# Mutating a minibinder against a Neisseriaceae serine hydrolase

The target is a serine hydrolase from Neisseriaceae.

Target sequence: MKPGDLEDLTLFLIRDADEPTMWIDRWAVSYPIVEIAECSASQTLAEQEKHVAAAFGQIRSENVMVVAHGAGAAAFMAWYGTIGVLVQRRIKGIILAAPTQNACRHDAVRHVRLMCSKAALAIGEDDEHCPRDWAAEQASLWGARLLVSPHQGHLNGALGGWQWGMKLMQEMLLA

Starting binder sequence: MEERREEFIRKFEKAIEELKEDIEELEELIEKLKKVKPSDEKKIKKLRRQIGTVLFFMEGNVQGMIDLVEEL

Predicted complex (target, then binder):
């Protein structure tokens, strides 16, 4: 499979609304077919689910790649737990980048099981908002593979670009 | 040390090979575009998305190579 074979893939991006412009926003500009949602840890669970559902509802493709950061990752999981298997099957790959621990405290988020075989939880080093021990436990509960991106902190604007994550996405989609 | 240099070379050579494959794909897509009637909007849009997808991942590869050089 070659990169050009992904021409009908929608990249569904779920950013943390509390973050300034960062790599995920640049991906939104660069990738051919994108839908983006913004979610904040200050929103209620229902507000997060509604925002993700509204954005996902604009996607017509049967092939979706999800990349969600921080509180956006928590919001994605909350929404994912509410949808049926037919909708879940449209999601061909999932990257949860540095999920914010505090946004994932609700049982309705913590105990969701991903049905996608290509799911990764990517964390930075020494991330106070996404501690490694918690992330490892959470990856096991969600059914995602834990990966450490060799960058300090929360995988946010301090990175500049997240080329490691682009490579991960490519490997997941073209394997 | 020598281990770091060997790892750099290995990663950089892999990136070069991937870029070569991407360039070959872009060449194929351009040849297809040359054959498409200007009025065939569906095929042109599909080729635009294909080219755009290849370019997206090429940008990531090049940025990764820049990071490797900065650590050399």
């Amino acid at each position: 499979m070659k990169p050009g074979d992904l021409e009908d893939l929608t990249l569904f991006l779920i950013r943390d609304a509390d973050e300034p412009t960062m790599w995920i926003d640049r991906w939104a500009v660069s990738y051919p077919i994108v839908e983006i949602a913004e979610c904040s840890a200050s929103q209620t669970l229902a507000e997060q689910e509604k925002h993700v559902a509204a954005a996902f509802g604009q996607i017509r493709s049967e092939n979706v790649m999800v990349v969600a950061h921080g509180a956006g990752a928590a919001a994605f999981m909350a929404w994912y737990g509410t949808i049926g298997v037919l909708v879940q099957r449209r999601i061909k790959g999932i990257i949860l980048a540095a999920p914010t621990q505090n946004a994932c405290r609700h049982d309705a988020v913590r105990h969701v099981r991903l049905m996608c075989s290509k799911a990764a939880l990517a964390i930075g080093e020494d991330d106070e908002h996404c501690p490694r021990d918690w992330a490892a436990e959470q990856a096991s509960l969600w059914g995602a593979r834990l990966l450490v991106s060799p960058h300090q902190g929360h995988l946010n604007g301090a990175l500049g670009g997240w080329q490691w994550g682009m490579k991960l996405m490519q490997e997941m989609l073209l394997a | 040390m020598e281990e770091r240099r060997e790892e750099f070379i290995r990663k950089f050579e892999k990136a070069i090979e991937e870029l070569k494959e991407d360039i070959e794909e872009l060449e194929e897509l351009i040849e297809k575009l040359k054959k498409v009637k200007p009025s065939d909007e569906k095929k042109i849009k599909k080729l635009r998305r294909q080219i755009g997808t290849v370019l997206f991942f090429m940008e990531g590869n090049v940025q990764g190579m820049i990071d490797l050089v900065e650590e050399l």

Every structure and outcome here is predicted by computation, and none is measured in an experiment.

## Candidate 1: E25R and Q50K

Q: Binder E25 rests against target K2 and hydrogen-bonds to the backbone of target G4, while binder Q50 touches target G4 and E7. What do E25R and Q50K do?

A: The candidate ranks worse, so the starting design remains the parent, the one on which mutations are made. K50 forms a salt bridge with target E7, but R25 finds no steady partner, and binder E28 loses its salt bridge to target K2. An arginine near that lysine may be repelled.

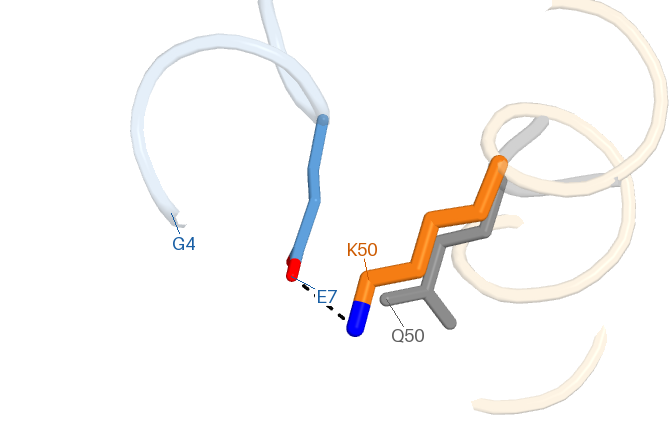
Q50K beside target G4 and E7, with the old side chain in gray, the new one in orange and target residues in blue. Each close-up shows one of several predicted models, with close polar atoms joined by dashes; the discussion ignores those that don't recur across predictions.

## Candidate 2: D22L and G60A

Q: Binder D22 only grazes target P3, and binder G60 hardly reaches target Q163 and M166. How do D22L and G60A fare?

A: The modelled interaction gets weaker, and the parent stays. L22 packs against target P3 and A60 against target M166, while binder R49 loses target P32. The added nonpolar contacts do not explain the decline.

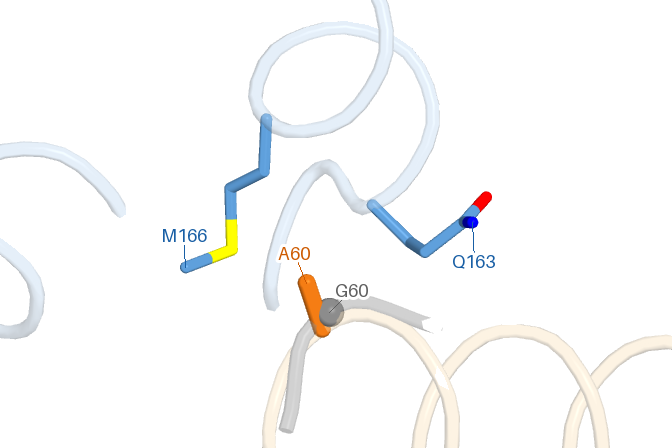
G60A with target Q163 and M166.

## Candidate 3: K46R and F57K

Q: On the binder's second helix, K46 touches target E7, and F57 lies against target Y31, M169 and Q170. What follows from K46R and F57K?

A: Predicted affinity falls sharply, and neither mutation is kept. The binder cannot be placed reliably, so its new contacts are unknown. K46R preserves charge, making the likelier cause F57K, which brings a charge to a largely nonpolar patch.

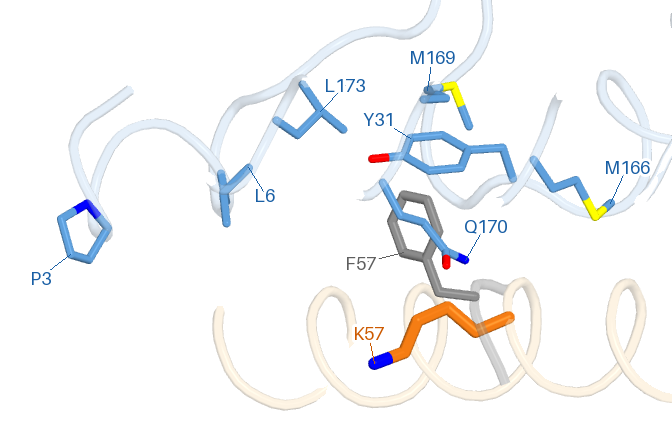
F57K among target P3, L6, Y31, M166, M169, Q170 and L173.

## Candidate 4: E18K and F56Y

Q: Binder E18 forms a salt bridge with target K167, and binder F56 nestles among target W27, S30, Y31, M166 and M169. Are E18K and F56Y expected to help or hurt?

A: They are expected to hurt badly, and both are dropped. No dependable pose emerges. E18K plausibly turns attraction into repulsion, and the tyrosine hydroxyl may be hard to bury, but the effects cannot be separated.

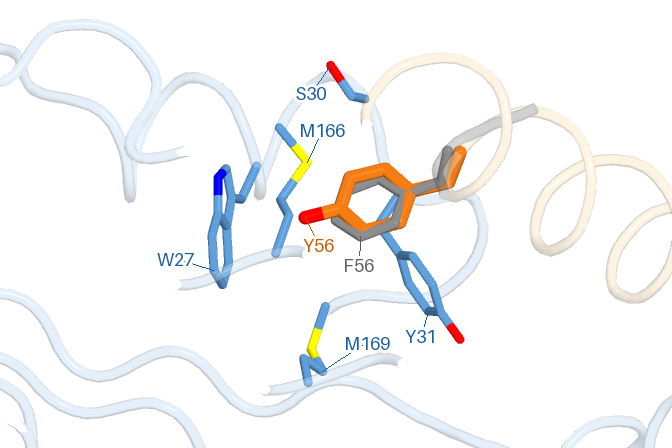
F56Y with target W27, S30, Y31, M166 and M169.

## Candidate 5: Q50H and F56V

Q: Binder Q50 contacts target G4 and E7, and binder F56 sits in the target's pocket of aromatic and methionine residues. Where do Q50H and F56V rank?

A: They rank far worse than the parent, which stands. The complex is too uncertain to read contacts from. Valine is hydrophobic but probably too short to replace the ring, and Q50H may add to the loss.

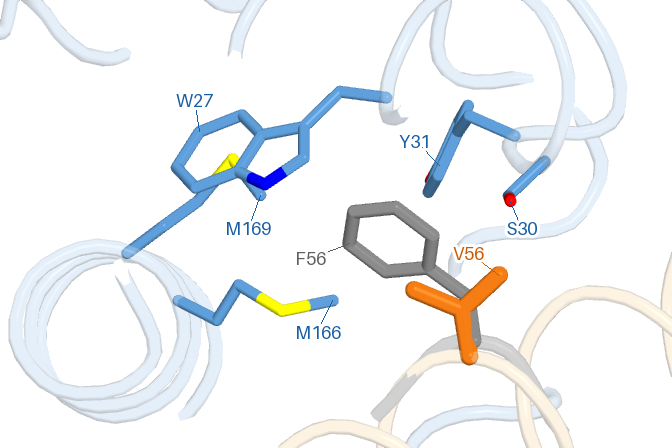
F56V, overlaid on the parent's pose, with target W27, S30, Y31, M166 and M169.

## Candidate 6: K46A and F56Y

Q: Binder K46 leans on target E7, and the neighbors of binder F56 include target W27 and Y31. What happens with K46A and F56Y?

A: The modelled interaction becomes much weaker, and the pair is discarded. The binder again lacks a reliable placement, this time with its E18 intact. Suspicion falls on the shared F56Y, although it is never tested alone: the pocket may have no room or partner for a hydroxyl.

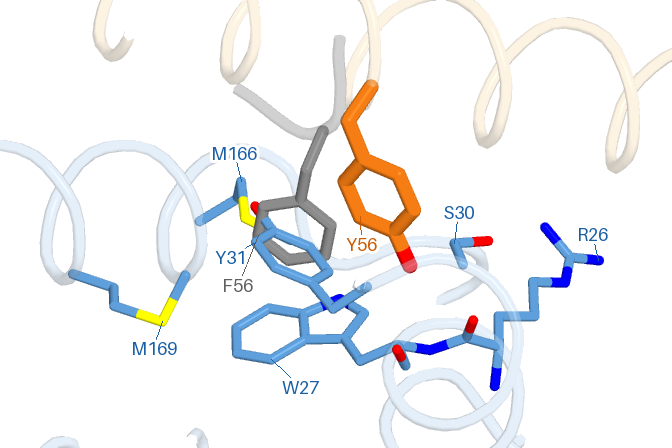
F56Y near target R26, W27, S30, Y31, M166 and M169.

## Candidate 7: F57D and Q63R

Q: Binder F57 meets target Y31, M169 and Q170, and binder Q63 meets target Q163. How does predicted affinity respond to F57D and Q63R?

A: It falls steeply, leaving the parent in place. No trustworthy pose is found. Aspartate removes the ring and puts a charge beside nonpolar groups, which is probably costly, though Q63R may contribute.

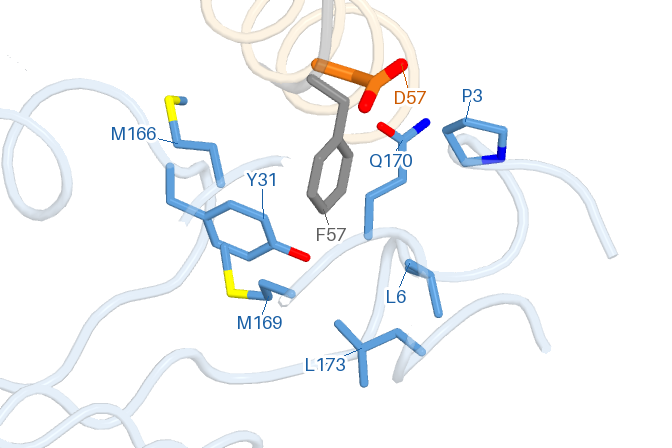
F57D, overlaid on the parent's pose, with target P3, L6, Y31, M166, M169, Q170 and L173.

## Candidate 8: F56V and F57H

Q: Binder F56 and F57 cover adjoining patches, sharing target Y31 and M169. What comes of F56V with F57H?

A: This candidate ranks far worse and is set aside. Its position on the target is unresolved. Shrinking one side chain and making the other more polar likely strips away much of the hydrophobic center of the interface.

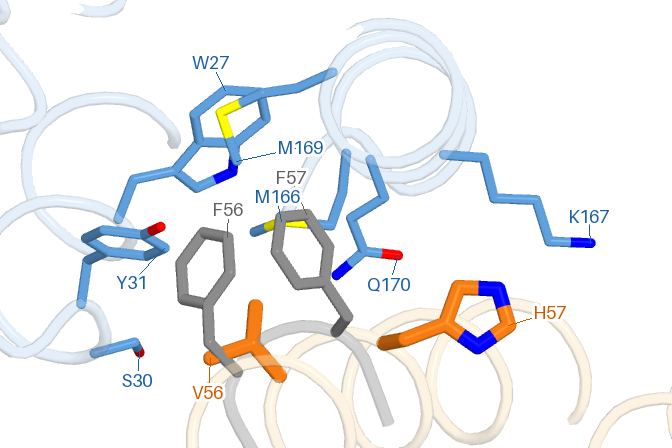
F56V and F57H with target W27, S30, Y31, M166, K167, M169 and Q170.

## Candidate 9: K46N and Q63G

Q: Binder K46 lies against target E7, and binder Q63 against target Q163. What is the effect of K46N and Q63G?

A: Predicted affinity is about unchanged, and the parent is retained. Both new residues only brush their targets, and binder R49 loses its hold on target E7. Meanwhile binder F57 gains target P3 and M166, and binder E59 hydrogen-bonds to target Q163. Either the gains offset the losses or the original side chains contribute little.

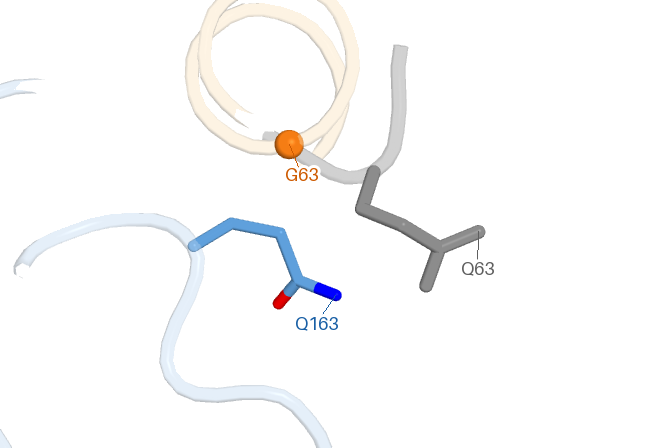
Q63G next to target Q163.

## Candidate 10: K46R and G60H

Q: Binder K46 touches target E7, while binder G60 skims target Q163 and M166. How do K46R and G60H compare with the parent?

A: They rank worse and are not kept. R46 makes a salt bridge with target E7, and H60 hydrogen-bonds to target S30 and contacts target M166. Binder F57 gains target P3 and M166 but loses M169, and binder R49 loses target P32. As with G60A, a side chain here may nudge the helix out of position.

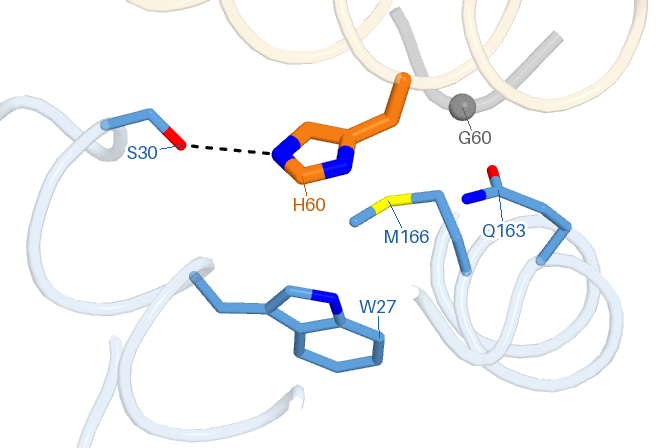
G60H amid target W27, S30, Q163 and M166.

## Candidate 11: Q50A and F56K

Q: Binder Q50 sits by target G4 and E7, and binder F56 contacts target W27, S30, Y31, M166 and M169. What is expected of Q50A and F56K?

A: The pair is expected to hurt greatly, so the parent stays. There is no reliable pose to inspect. Burying lysine's charge among aromatics and methionines is probably unfavorable, and it fits the pattern of the other F56 replacements.

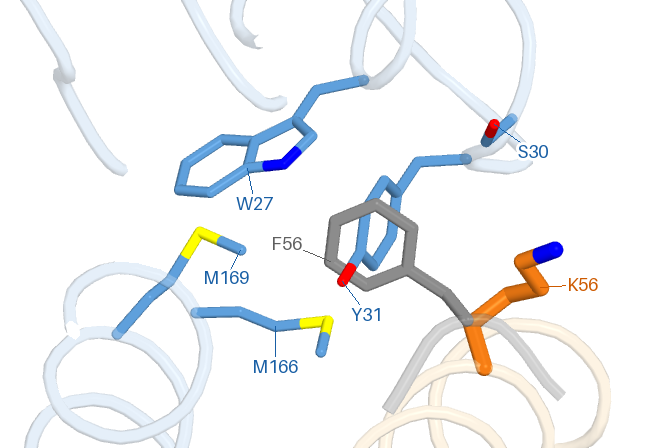
F56K with target W27, S30, Y31, M166 and M169.

## Candidate 12: E25Y and F57Y

Q: Binder E25 engages target K2 and the G4 backbone, and binder F57 touches target Y31, M169 and Q170. What do E25Y and F57Y bring?

A: The ranking holds about level, and neither is adopted. Y57 packs against target M166, M169 and Q170, while Y25 merely grazes target P3. Binder E28 loses its salt bridge to target K2, and binder R49 gains one to target D8. Position 57 seems to tolerate tyrosine, perhaps because the large aromatic ring survives.

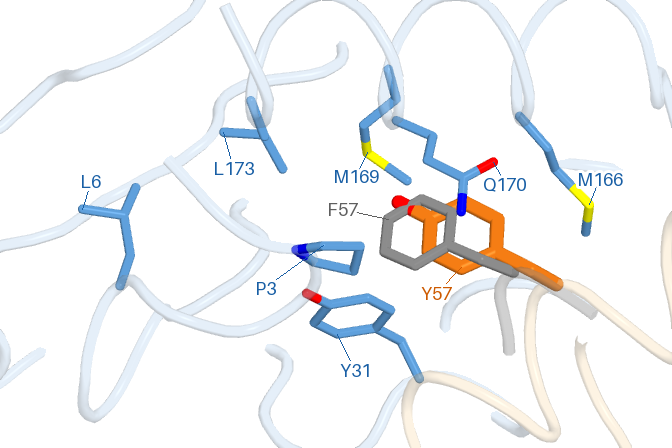
F57Y among target P3, L6, Y31, M166, M169, Q170 and L173.

## Candidate 13: G52M and G64V

Q: In the binder's second helix, G52 scarcely reaches target P32, and G64 only skims target Q163. How do G52M and G64V fare?

A: The modelled interaction gets stronger, and this candidate becomes the parent. M52 packs against target P32, and V64 against target K167. Binder T53 trades target P3 for L6, and binder E59 gains a hydrogen bond to target Q163. Replacing flexible glycines may both fill gaps and steady the helix, but neither mutation can be credited alone.

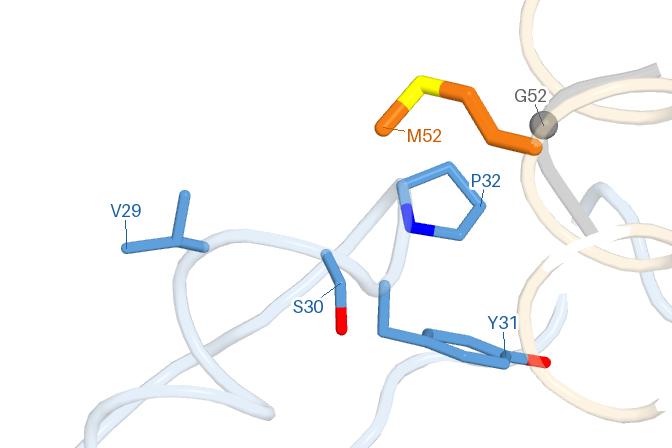
G52M beside target V29, S30, Y31 and P32.

## Candidate 14: T53I and Q63G

Q: In the new parent, binder T53 contacts target L6 and Y31, and binder Q63 contacts target Q163. What happens with T53I and Q63G?

A: Predicted affinity rises, and both mutations pass into the parent. I53 spans target P3, L6, E7, Y31 and P32, while G63 has little contact. Binder Q50 gains a hydrogen bond to the target G4 backbone, and binder F57 shifts from target Y31 to P3 and M166. Isoleucine plausibly suits this mostly nonpolar surface better than threonine. Q63G also appears in the neutral candidate 9, which points toward T53I without isolating it.

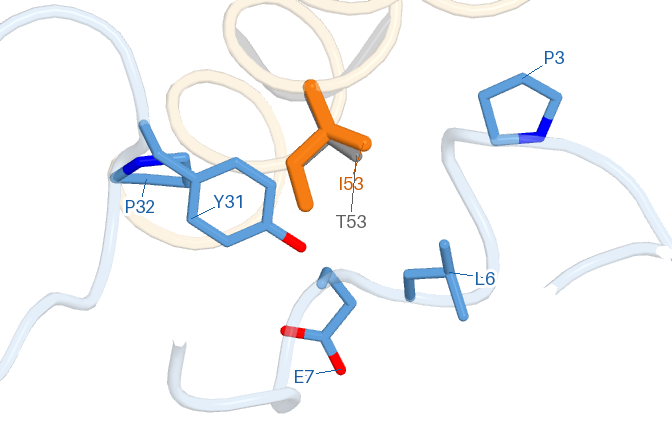
T53I with target P3, L6, E7, Y31 and P32.

## Candidate 15: E18R and Q50A

Q: Binder E18 pairs with target K167, and binder Q50 touches target G4 and E7, hydrogen-bonding to the G4 backbone. Where do E18R and Q50A rank?

A: They rank worse, and the parent is unchanged. R18 only brushes target P3 and Q170, A50 keeps just the packing against target G4, and binder F57 loses target L6. The missing salt bridge, the missing hydrogen bond or both could be responsible.

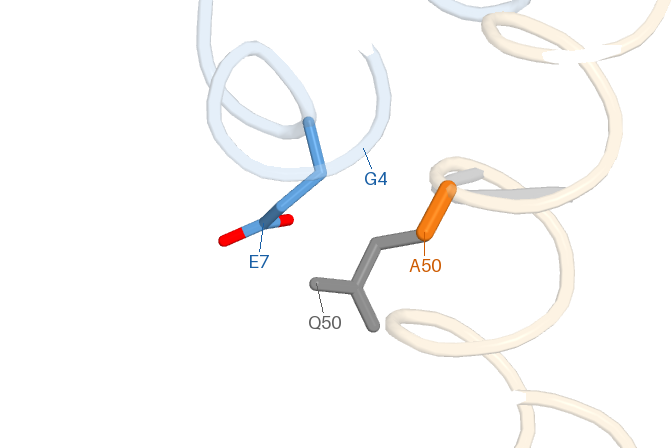
Q50A beside target G4 and E7.

## Candidate 16: A15N and K46R

Q: Binder A15, on the first helix, has no lasting contact with the target, and binder K46 rests on target E7. What follows from A15N and K46R?

A: The modelled interaction stays about as strong, so the parent is kept. N15 and binder N61 both hydrogen-bond to target K167, and R46 adds a salt bridge to target E7. Such polar contacts may do little more than replace interactions with water.

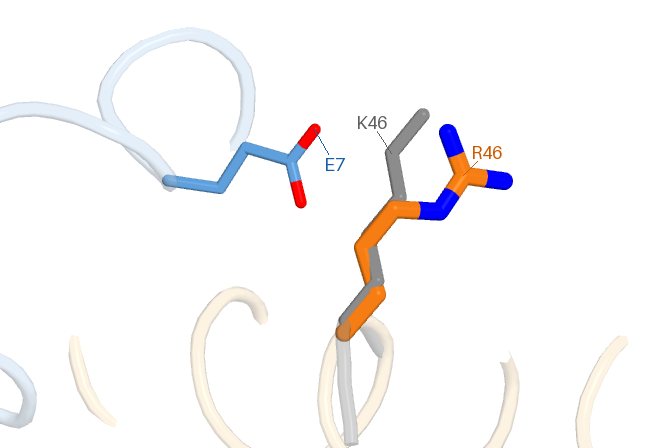
K46R next to target E7.

## Candidate 17: R49V and Q50V

Q: Binder R49 holds target E7 by a salt bridge and a backbone hydrogen bond, and lies against target P32 and I33. Binder Q50 hydrogen-bonds to the target G4 backbone. What do R49V and Q50V do?

A: Predicted affinity falls a long way, and both are dropped. V49 touches target E7, P32 and I33, and V50 touches target P3, G4 and E7, but neither side chain can make polar bonds. Binder E25 also loses its hydrogen bond to target G4, and binder I53 loses target P3 and E7. Packing alone apparently cannot replace this polar network.

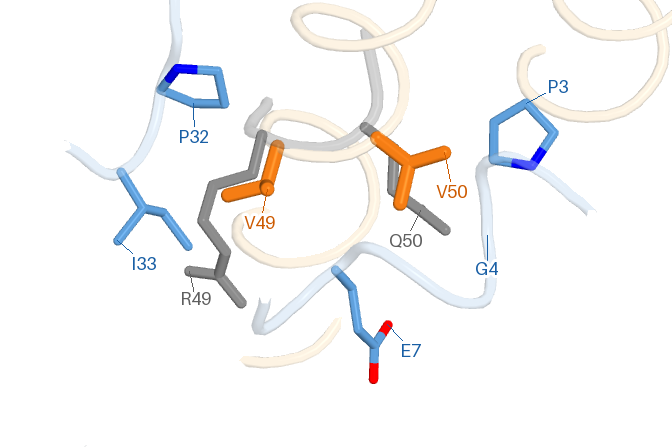
R49V and Q50V with target P3, G4, E7, P32 and I33.

## The final design

Candidate 14 is the best overall, carrying G52M, T53I, Q63G and G64V. It ranks far better than the starting design, and its interface is predicted with confidence.

Final binder sequence: MEERREEFIRKFEKAIEELKEDIEELEELIEKLKKVKPSDEKKIKKLRRQIMIVLFFMEGNVGVMIDLVEEL

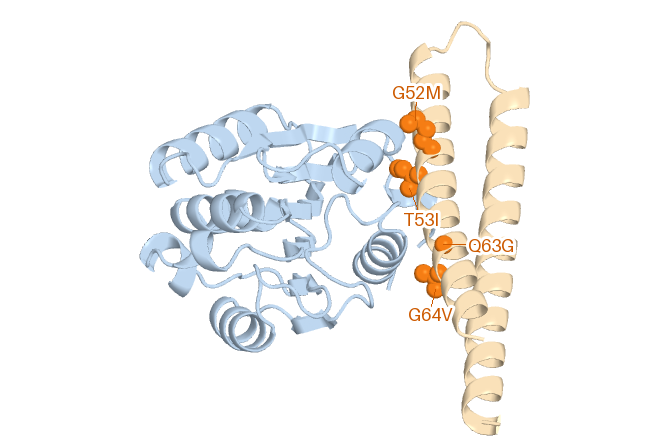
The whole final complex, with the target in pale blue, the binder in pale orange and the side chains that differ from the start as orange spheres.

## What this target wants from a binder

The predictions favor a hydrophobic center on the binder's second helix. F56 occupies the pocket formed by target W27, S30, Y31, M166 and M169, and every candidate that replaces it ranks far worse, even with tyrosine. Binder position 57 favors a large aromatic, with tyrosine apparently tolerated in place of phenylalanine. Around them, the best design uses nonpolar side chains: M52 on target P32, I53 across the target's L6 and Y31 patch, and V64 on target K167.

At the edges, the predictions favor matched polar groups. Binder R49 pairs with target E7, binder Q50 and E25 hydrogen-bond to the target G4 backbone, and the binder's acidic E18 and E28 face target K167 and K2, respectively. Binder positions 46 and 63 appear more forgiving.

Because the mutations come in pairs, advice on single positions is inferred. On that basis, the predictions argue against charged or smaller residues at binder positions 56 and 57, positive charges at 18 and 25, larger residues in place of G60, and valines at 49 and 50 together.